# A helical minibinder against a hydrogenase maturation protease

The target was a hydrogenase maturation protease from an Anaerolineales bacterium, possibly a single domain of the protein. Its site combined helical surface with an extended loop.

Target sequence: MNKDRKLVIACGNSLRQDDGAGLLLAAGLAGYWQARGLLADHVQTQQLVPELALAIAKPAVAEVWFVDCRVARAEDDRGLALQPVLTGTPSPALGHQLAPATLLWYARELFDKRSPAEQPVGWQLTIPGFAFGHGETLSPTCQAILDDALRQFQIGCGPFALTGWEERHRA

Starting binder, 79 residues: NVIEELEEMKEELKKLVKKLAKLLKEVKELKKEKKDDDDDDDDDVQEELKRYAAAIRKLMEEIFVAMYEIVLMIRKLKQ

Backbone model:
Amino acid sequence: MNKDRKLVIACGNSLRQDDGAGLLLAAGLAGYWQARGLLADHVQTQQLVPELALAIAKPAVAEVWFVDCRVARAEDDRGLALQPVLTGTPSPALGHQLAPATLLWYARELFDKRSPAEQPVGWQLTIPGFAFGHGETLSPTCQAILDDALRQFQIGCGPFALTGWEERHRA
Amino acid sequence: NVIEELEEMKEELKKLVKKLAKLLKEVKELKKEKKDDDDDDDDDVQEELKRYAAAIRKLMEEIFVAMYEIVLMIRKLKQ
Repeated sequence: MNKDRKLVIACGNSLRQDDGAGLLLAAGLAGYWQARGLLADHVQTQQLVPELALAIAKPAVAEVWFVDCRVARAEDDRGLALQPVLTGTPSPALGHQLAPATLLWYARELFDKRSPAEQPVGWQLTIPGFAFGHGETLSPTCQAILDDALRQFQIGCGPFALTGWEERHRA
Repeated sequence: NVIEELEEMKEELKKLVKKLAKLLKEVKELKKEKKDDDDDDDDDVQEELKRYAAAIRKLMEEIFVAMYEIVLMIRKLKQ
């Protein structure tokens, strides 16, 4: 079975200013891999929904990338953040938003027939947001961050290099 | 016994999630037909979309309740 596909799941609301930035970032990321001849699928949603577990559990899927906007922690919080999605039994929660780790756990628990070594690796990539009012326009700060990330993808800088992941985990 | 009950809950949840995926696909297909065919003034299509929306809302509630119950049972078994 050929395990070589990347699944990009983008979350956001394009009607809430910066909350839509993850949708645009995810499209750029998928395009970055596609331009390199890699198999990358791109799915957009306003919120994570349970049926995405079926897509995640498909045998060809090697990686799942959750791309979203996060609330900036401070005015100087201007970098994209990349974190592995850690697995484990989620905390019980009724009636609220499905988190990436929870969705990945359900996909593995319910639908994925692969051995643990063959199950997809999860990543979460976030862009900081600064304005979340009604509107389709990104704040100037978020727009600048997004534009730089998309430019970096265009010139061949991938998500690990862009976020400095390799430098932080090489040392 | 308890392990058997957990597996039955997982099987039921699988069925609910597959049903959700099917309803969402049907809604997507219905929206494509509406977009491509403008002759009906939306009457029957809009009513059918409302029925789908109600069914999907109810199913989502059932799914999240089932997810919650499964997590609770698993955590109790680990204690």

The binder's first helix lay across target residues P50, E51, L54, L110 and F111. Its second ran from target P50 past W105 and Y106 and alongside the T89–L98 loop. All structures and outcomes here were computed from models of the interface, not measured. Each mutant was built on the running best, initially the starting design, and compared with it.

## Around target P92 and E51

The first swap, L72→I, changed a second-helix leucine that rested on target P92. It was predicted to be neutral and was not kept. Isoleucine met the same proline, suggesting that either nonpolar shape served.

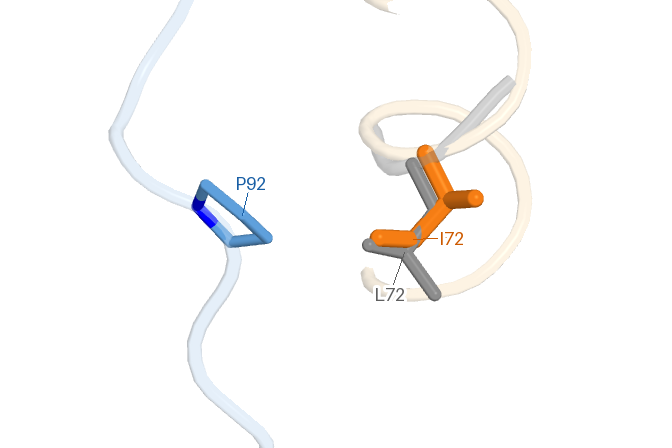
L72→I beside target P92, with the old side chain gray, the new one orange and target residues blue. The close-ups each come from a single predicted structure, whose polar contacts are dashed; the description keeps to bonds found in a majority of the models.

A21→G removed a first-helix methyl group that sat against target E51. This mutant ranked lower. Glycine hardly reached E51, and binder V17 lost touch with target L54. The lost packing and glycine's poor helix propensity may both have contributed.

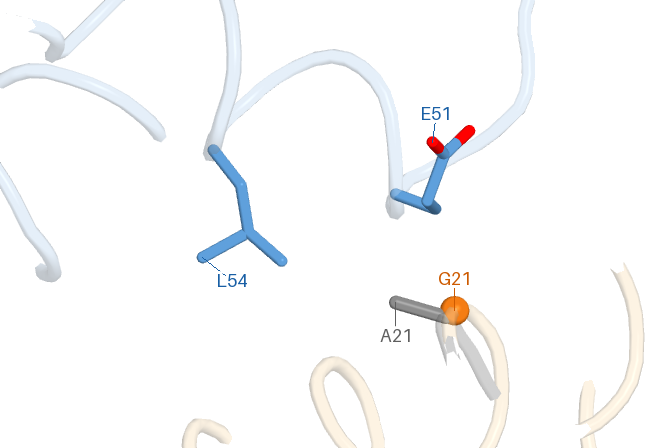
A21→G with target E51 and L54.

K18→I and F64→L came together. The lysine had lain against target L54 and F111, and the phenylalanine against target P50 and L98. The pair was predicted to destabilize the complex severely. No reliable pose emerged, so neither new contacts nor blame could be assigned.

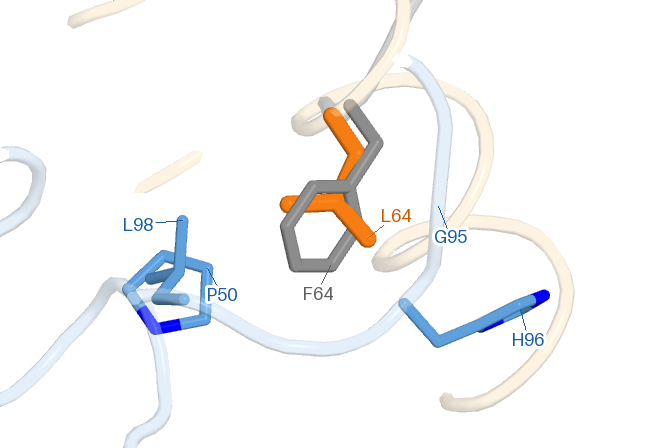
F64→L with target P50, G95, H96 and L98.

L72→N put an amide in place of the leucine on target P92. It underperformed in silico. Asparagine still touched the proline, but a polar group probably suited that nonpolar ring less well than leucine or isoleucine did.

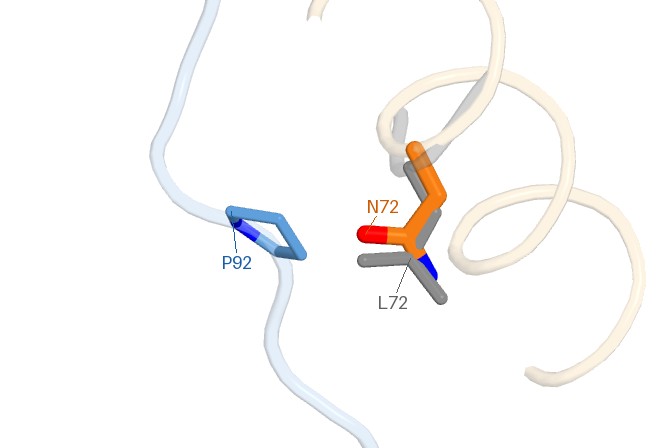
L72→N with target P92.

R75→S shortened a second-helix arginine that hydrogen-bonded to the backbone of target P90 and leaned on P92. The ranking stayed about level, and arginine was retained. Serine lost the bond and only grazed P92, while binder V17 lost target L54. The arginine's contacts apparently added little.

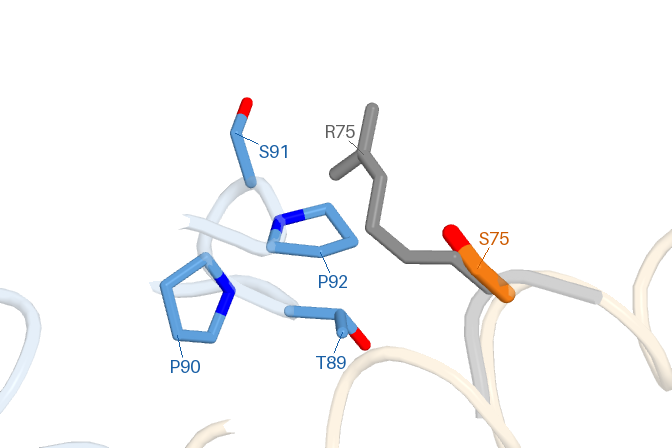
R75→S with target T89, P90, S91 and P92.

## The first helix and target L110 and F111

K14→L replaced a lysine that lay along target L110 and F111 and donated a hydrogen bond to the L110 backbone. The swap was predicted to be strongly deleterious, and the binder could not be placed with confidence. Leucine is shorter and has no side-chain donor, so the position may have needed a long chain with a polar tip.

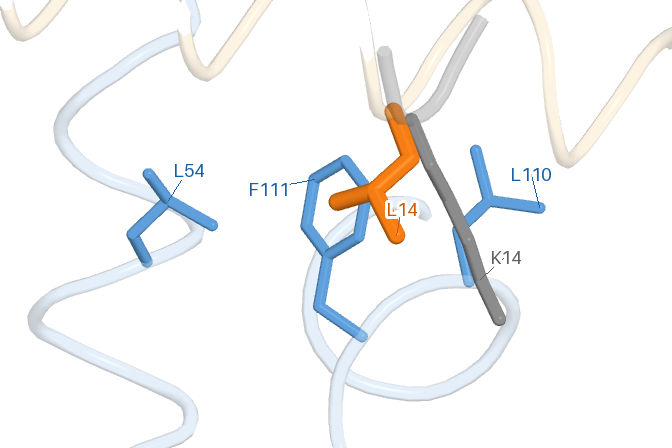
K14→L with target L54, L110 and F111.

The next mutant combined K10→F and K78→N, at opposite ends of the binder's sequence. K10 had touched target L110 and formed a salt bridge with E109, while K78 had hydrogen-bonded to target T89. It ranked far lower and gave no trustworthy pose. Phenylalanine cannot pair with glutamate, which offered one explanation, but the swaps were not tested separately.

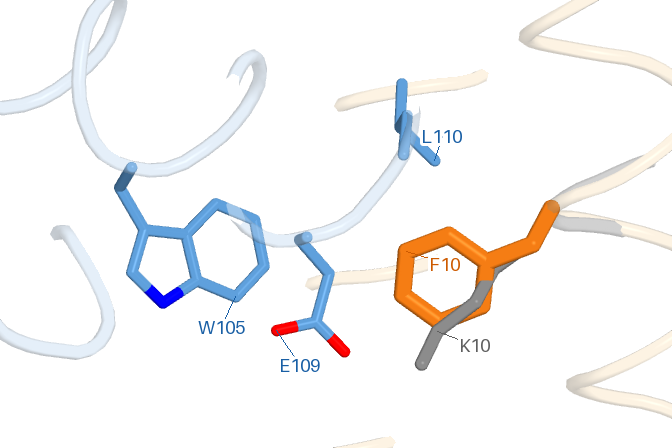
K10→F with target W105, E109 and L110, the mutant laid onto the earlier design's pose.

V17→I added a carbon to a valine nestled among target P50, E51, L54 and F111. It was predicted to stabilize the complex and became the running best. Isoleucine kept P50, L54 and F111, though not E51 in this model, and probably filled the mostly hydrophobic hollow more completely.

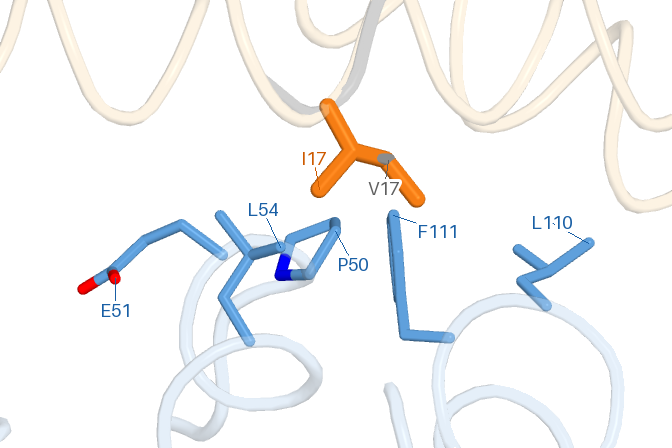
V17→I with target P50, E51, L54, L110 and F111.

## The target's long loop and P50

Y68→F removed the hydroxyl from a second-helix ring lying on target P92, A93 and L94. No real change was predicted, and tyrosine stayed. Phenylalanine covered the same residues, implying that the ring did the packing.

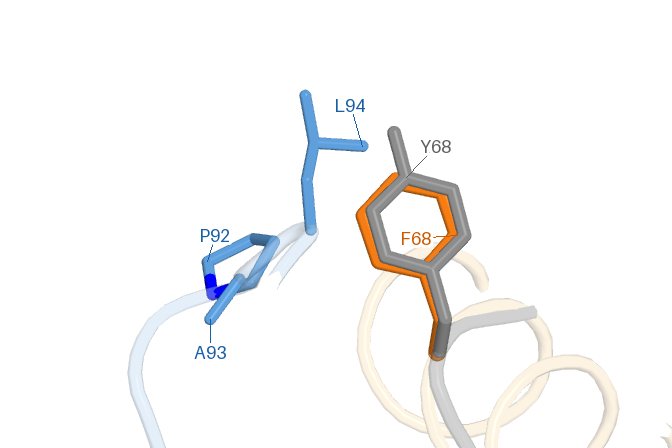
Y68→F with target P92, A93 and L94.

F64→W enlarged a ring that, in the running best, touched target P50, H96 and L98. The mutant performed comparably in silico and was set aside. Tryptophan gave up P50 for Q97, while binder I17 and A21 gained contact with target E51 and L20 lost it. These exchanges may have cancelled out.

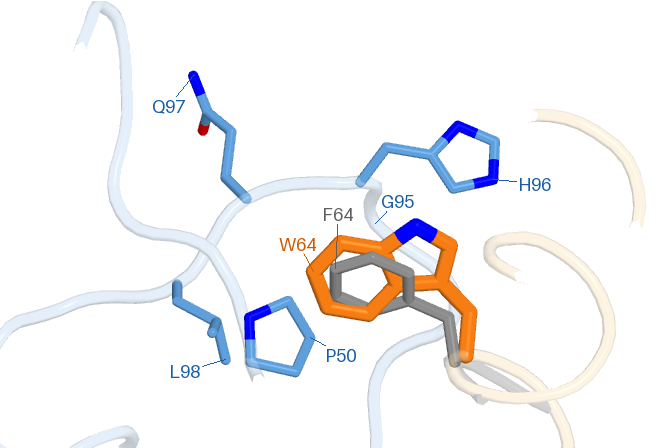
F64→W with target P50, G95, H96, Q97 and L98.

I17→Y and M60→W put an aromatic ring on each helix. The isoleucine had contacted target P50, L54 and F111, and the methionine target P50. Together they were predicted to be deleterious. Tyrosine added target A53 and a hydrogen bond to the P50 backbone, while tryptophan added V49 and bonded to E51. Binder E61 also reached target H96. However, binder K14 and K18 lost target F111, and M67 lost P50, so the added bulk may have displaced better packing.

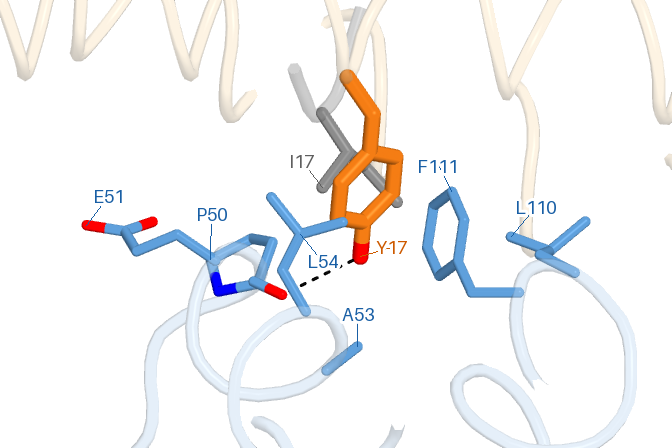
I17→Y with target P50, E51, A53, L54, L110 and F111.

## The edges of the site

K14→R changed the lysine on target L110 and F111, which showed no backbone hydrogen bond in the running best. Arginine outperformed it in silico and was carried forward with I17. It kept both packing contacts and restored the bond to L110, although binder K18 lost F111. Its longer reach and broad donor group likely suited the backbone carbonyl, consistent with the leucine result.

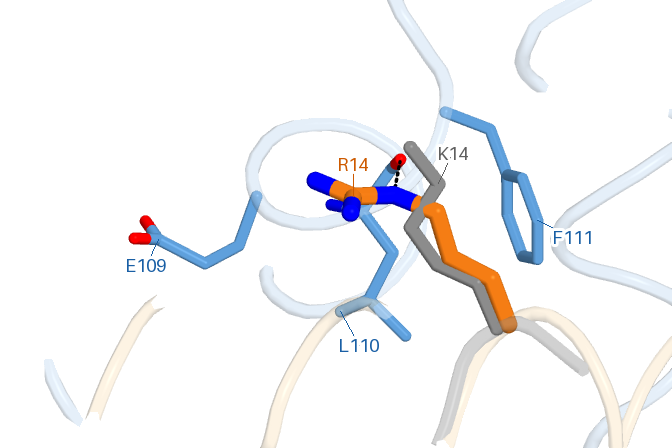
K14→R with target E109, L110 and F111.

E62→I and I74→V both lay on the second helix. E62 had no consistent target partner, and I74 rested on target W105. The pair was predicted to be neutral and was dropped. Residue 62 still made no steady contact, valine touched target T89 and W105, and binder I70 also reached W105. Binder K10 and K18 lost packing on target E109 and L54, respectively, perhaps offsetting those gains.

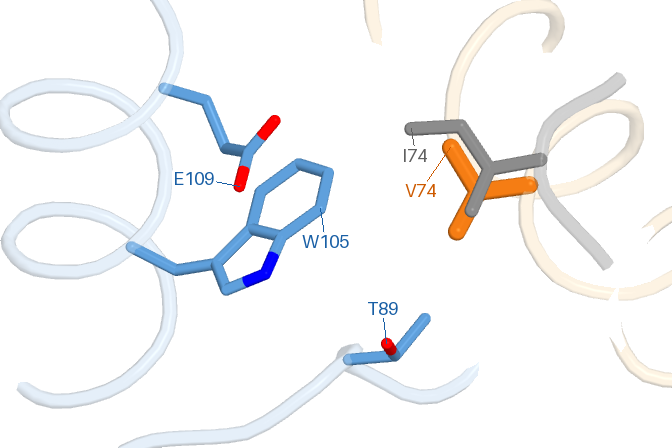
I74→V with target T89, W105 and E109.

L24→R and V71→P changed a leucine against target E51 and a valine against target P90 and P92. This mutant ranked higher, and both swaps joined the running best. Arginine formed a salt bridge with E51, and proline kept the valine's partners. Binder K18 traded target L54 for F111, and I74 gained target T89 as K78 lost its bond there. Charge pairing was a plausible cause, and proline might have bent the helix usefully, but neither swap was isolated.

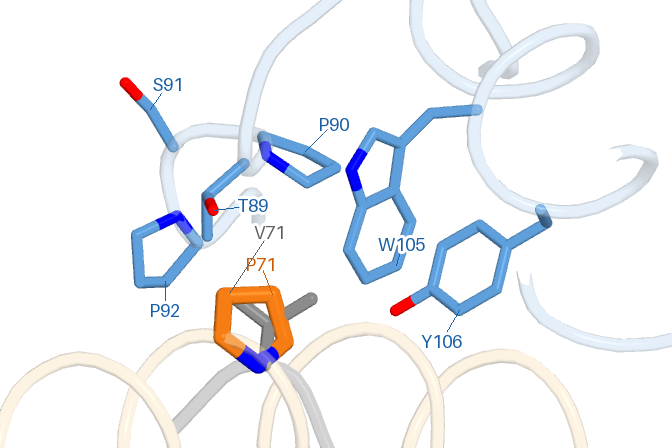
V71→P with target T89, P90, S91, P92, W105 and Y106.

V2→L and V27→A altered first-helix residues with no steady contact with the target. The ranking barely moved, and neither was kept. The replacements made no lasting contact either, which probably explained the result.

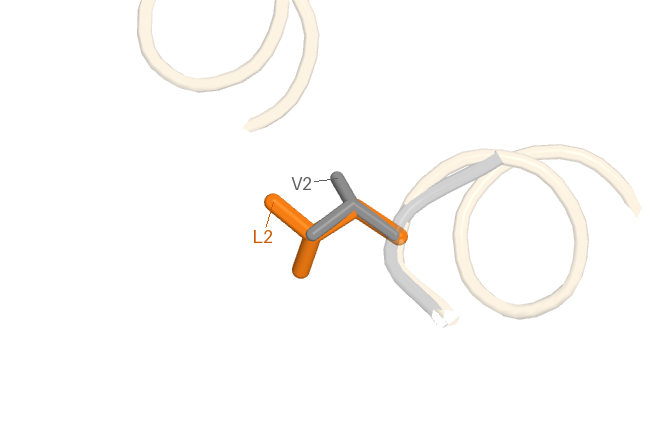
V2→L, with no target residue close enough to be drawn.

L20→W was paired with the reversion P71→V. The leucine had touched target P50 and E51, and the proline target P90 and P92. The combination was predicted to destabilize the complex. Tryptophan added target V49 and valine added W105. Binder K18 regained target L54 and K78 its bond to T89, while I17 lost E51. Crowding near P50, loss of the proline, or both could have been responsible.

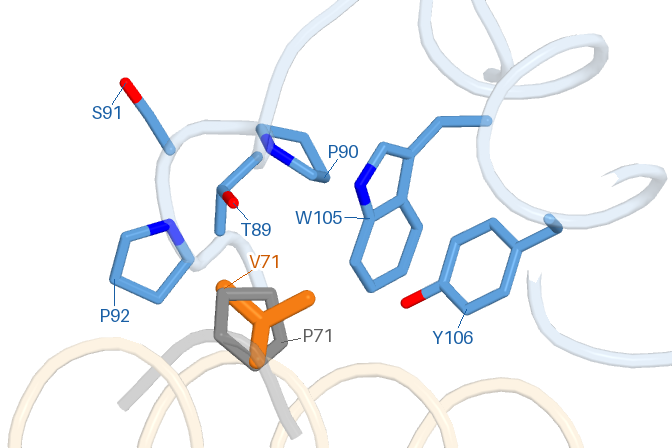
P71→V with target T89, P90, S91, P92, W105 and Y106.

I74→V was then made alone, trimming an isoleucine that now met target T89 and W105. It again ranked about level, and isoleucine remained. Valine held both partners and binder K78 bonded to T89, but K10 lost packing on target E109, and P71 and R75 lost P92. Either branched side chain seemed adequate.

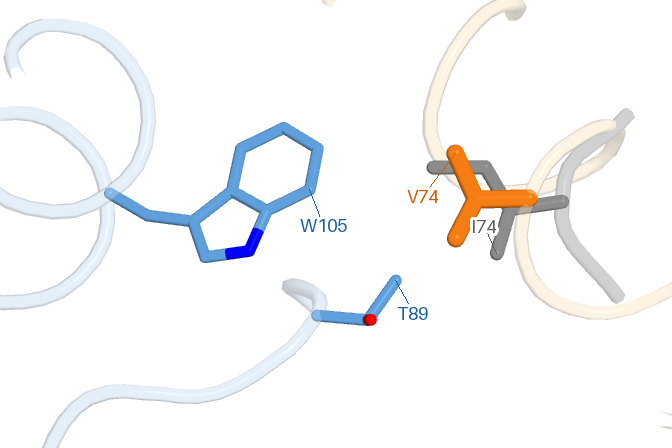
I74→V with target T89 and W105.

## The whole interface

The best design carried K14→R, V17→I, L24→R and V71→P. It ranked far higher than the start, and its interface was predicted with confidence.

Final binder: NVIEELEEMKEELRKLIKKLAKLRKEVKELKKEKKDDDDDDDDDVQEELKRYAAAIRKLMEEIFVAMYEIPLMIRKLKQ

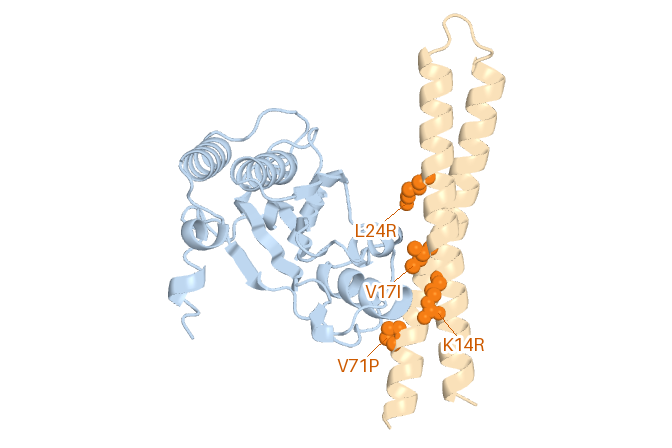
The final complex, with the target pale blue, the binder pale orange and side chains that differ from the start as orange spheres.

The predictions favored a nonpolar core around target P50, L54 and F111, with isoleucine at binder 17 supported by L20, M60, I63 and M67. Long, positively charged binder side chains suited its borders: arginine at 14 for the target L110 backbone and, on less direct evidence, lysine at 10 for E109 and arginine at 24 for E51.

Along the target loop, the models accepted either aromatic tried at binder 64 and 68, leucine or isoleucine at 72, and isoleucine or valine at 74. Proline at 71 was favored only as part of a pair, and arginine at 75 appeared dispensable.

The predictions argued against leucine at binder 14, glycine at 21 and asparagine at 72. Mutants that put large rings at 17, 20 or 60, or replaced K10, K18 or K78, also ranked lower, though each carried a second swap. Around target P50, a snug fit appeared preferable to extra contacts gained through bulk.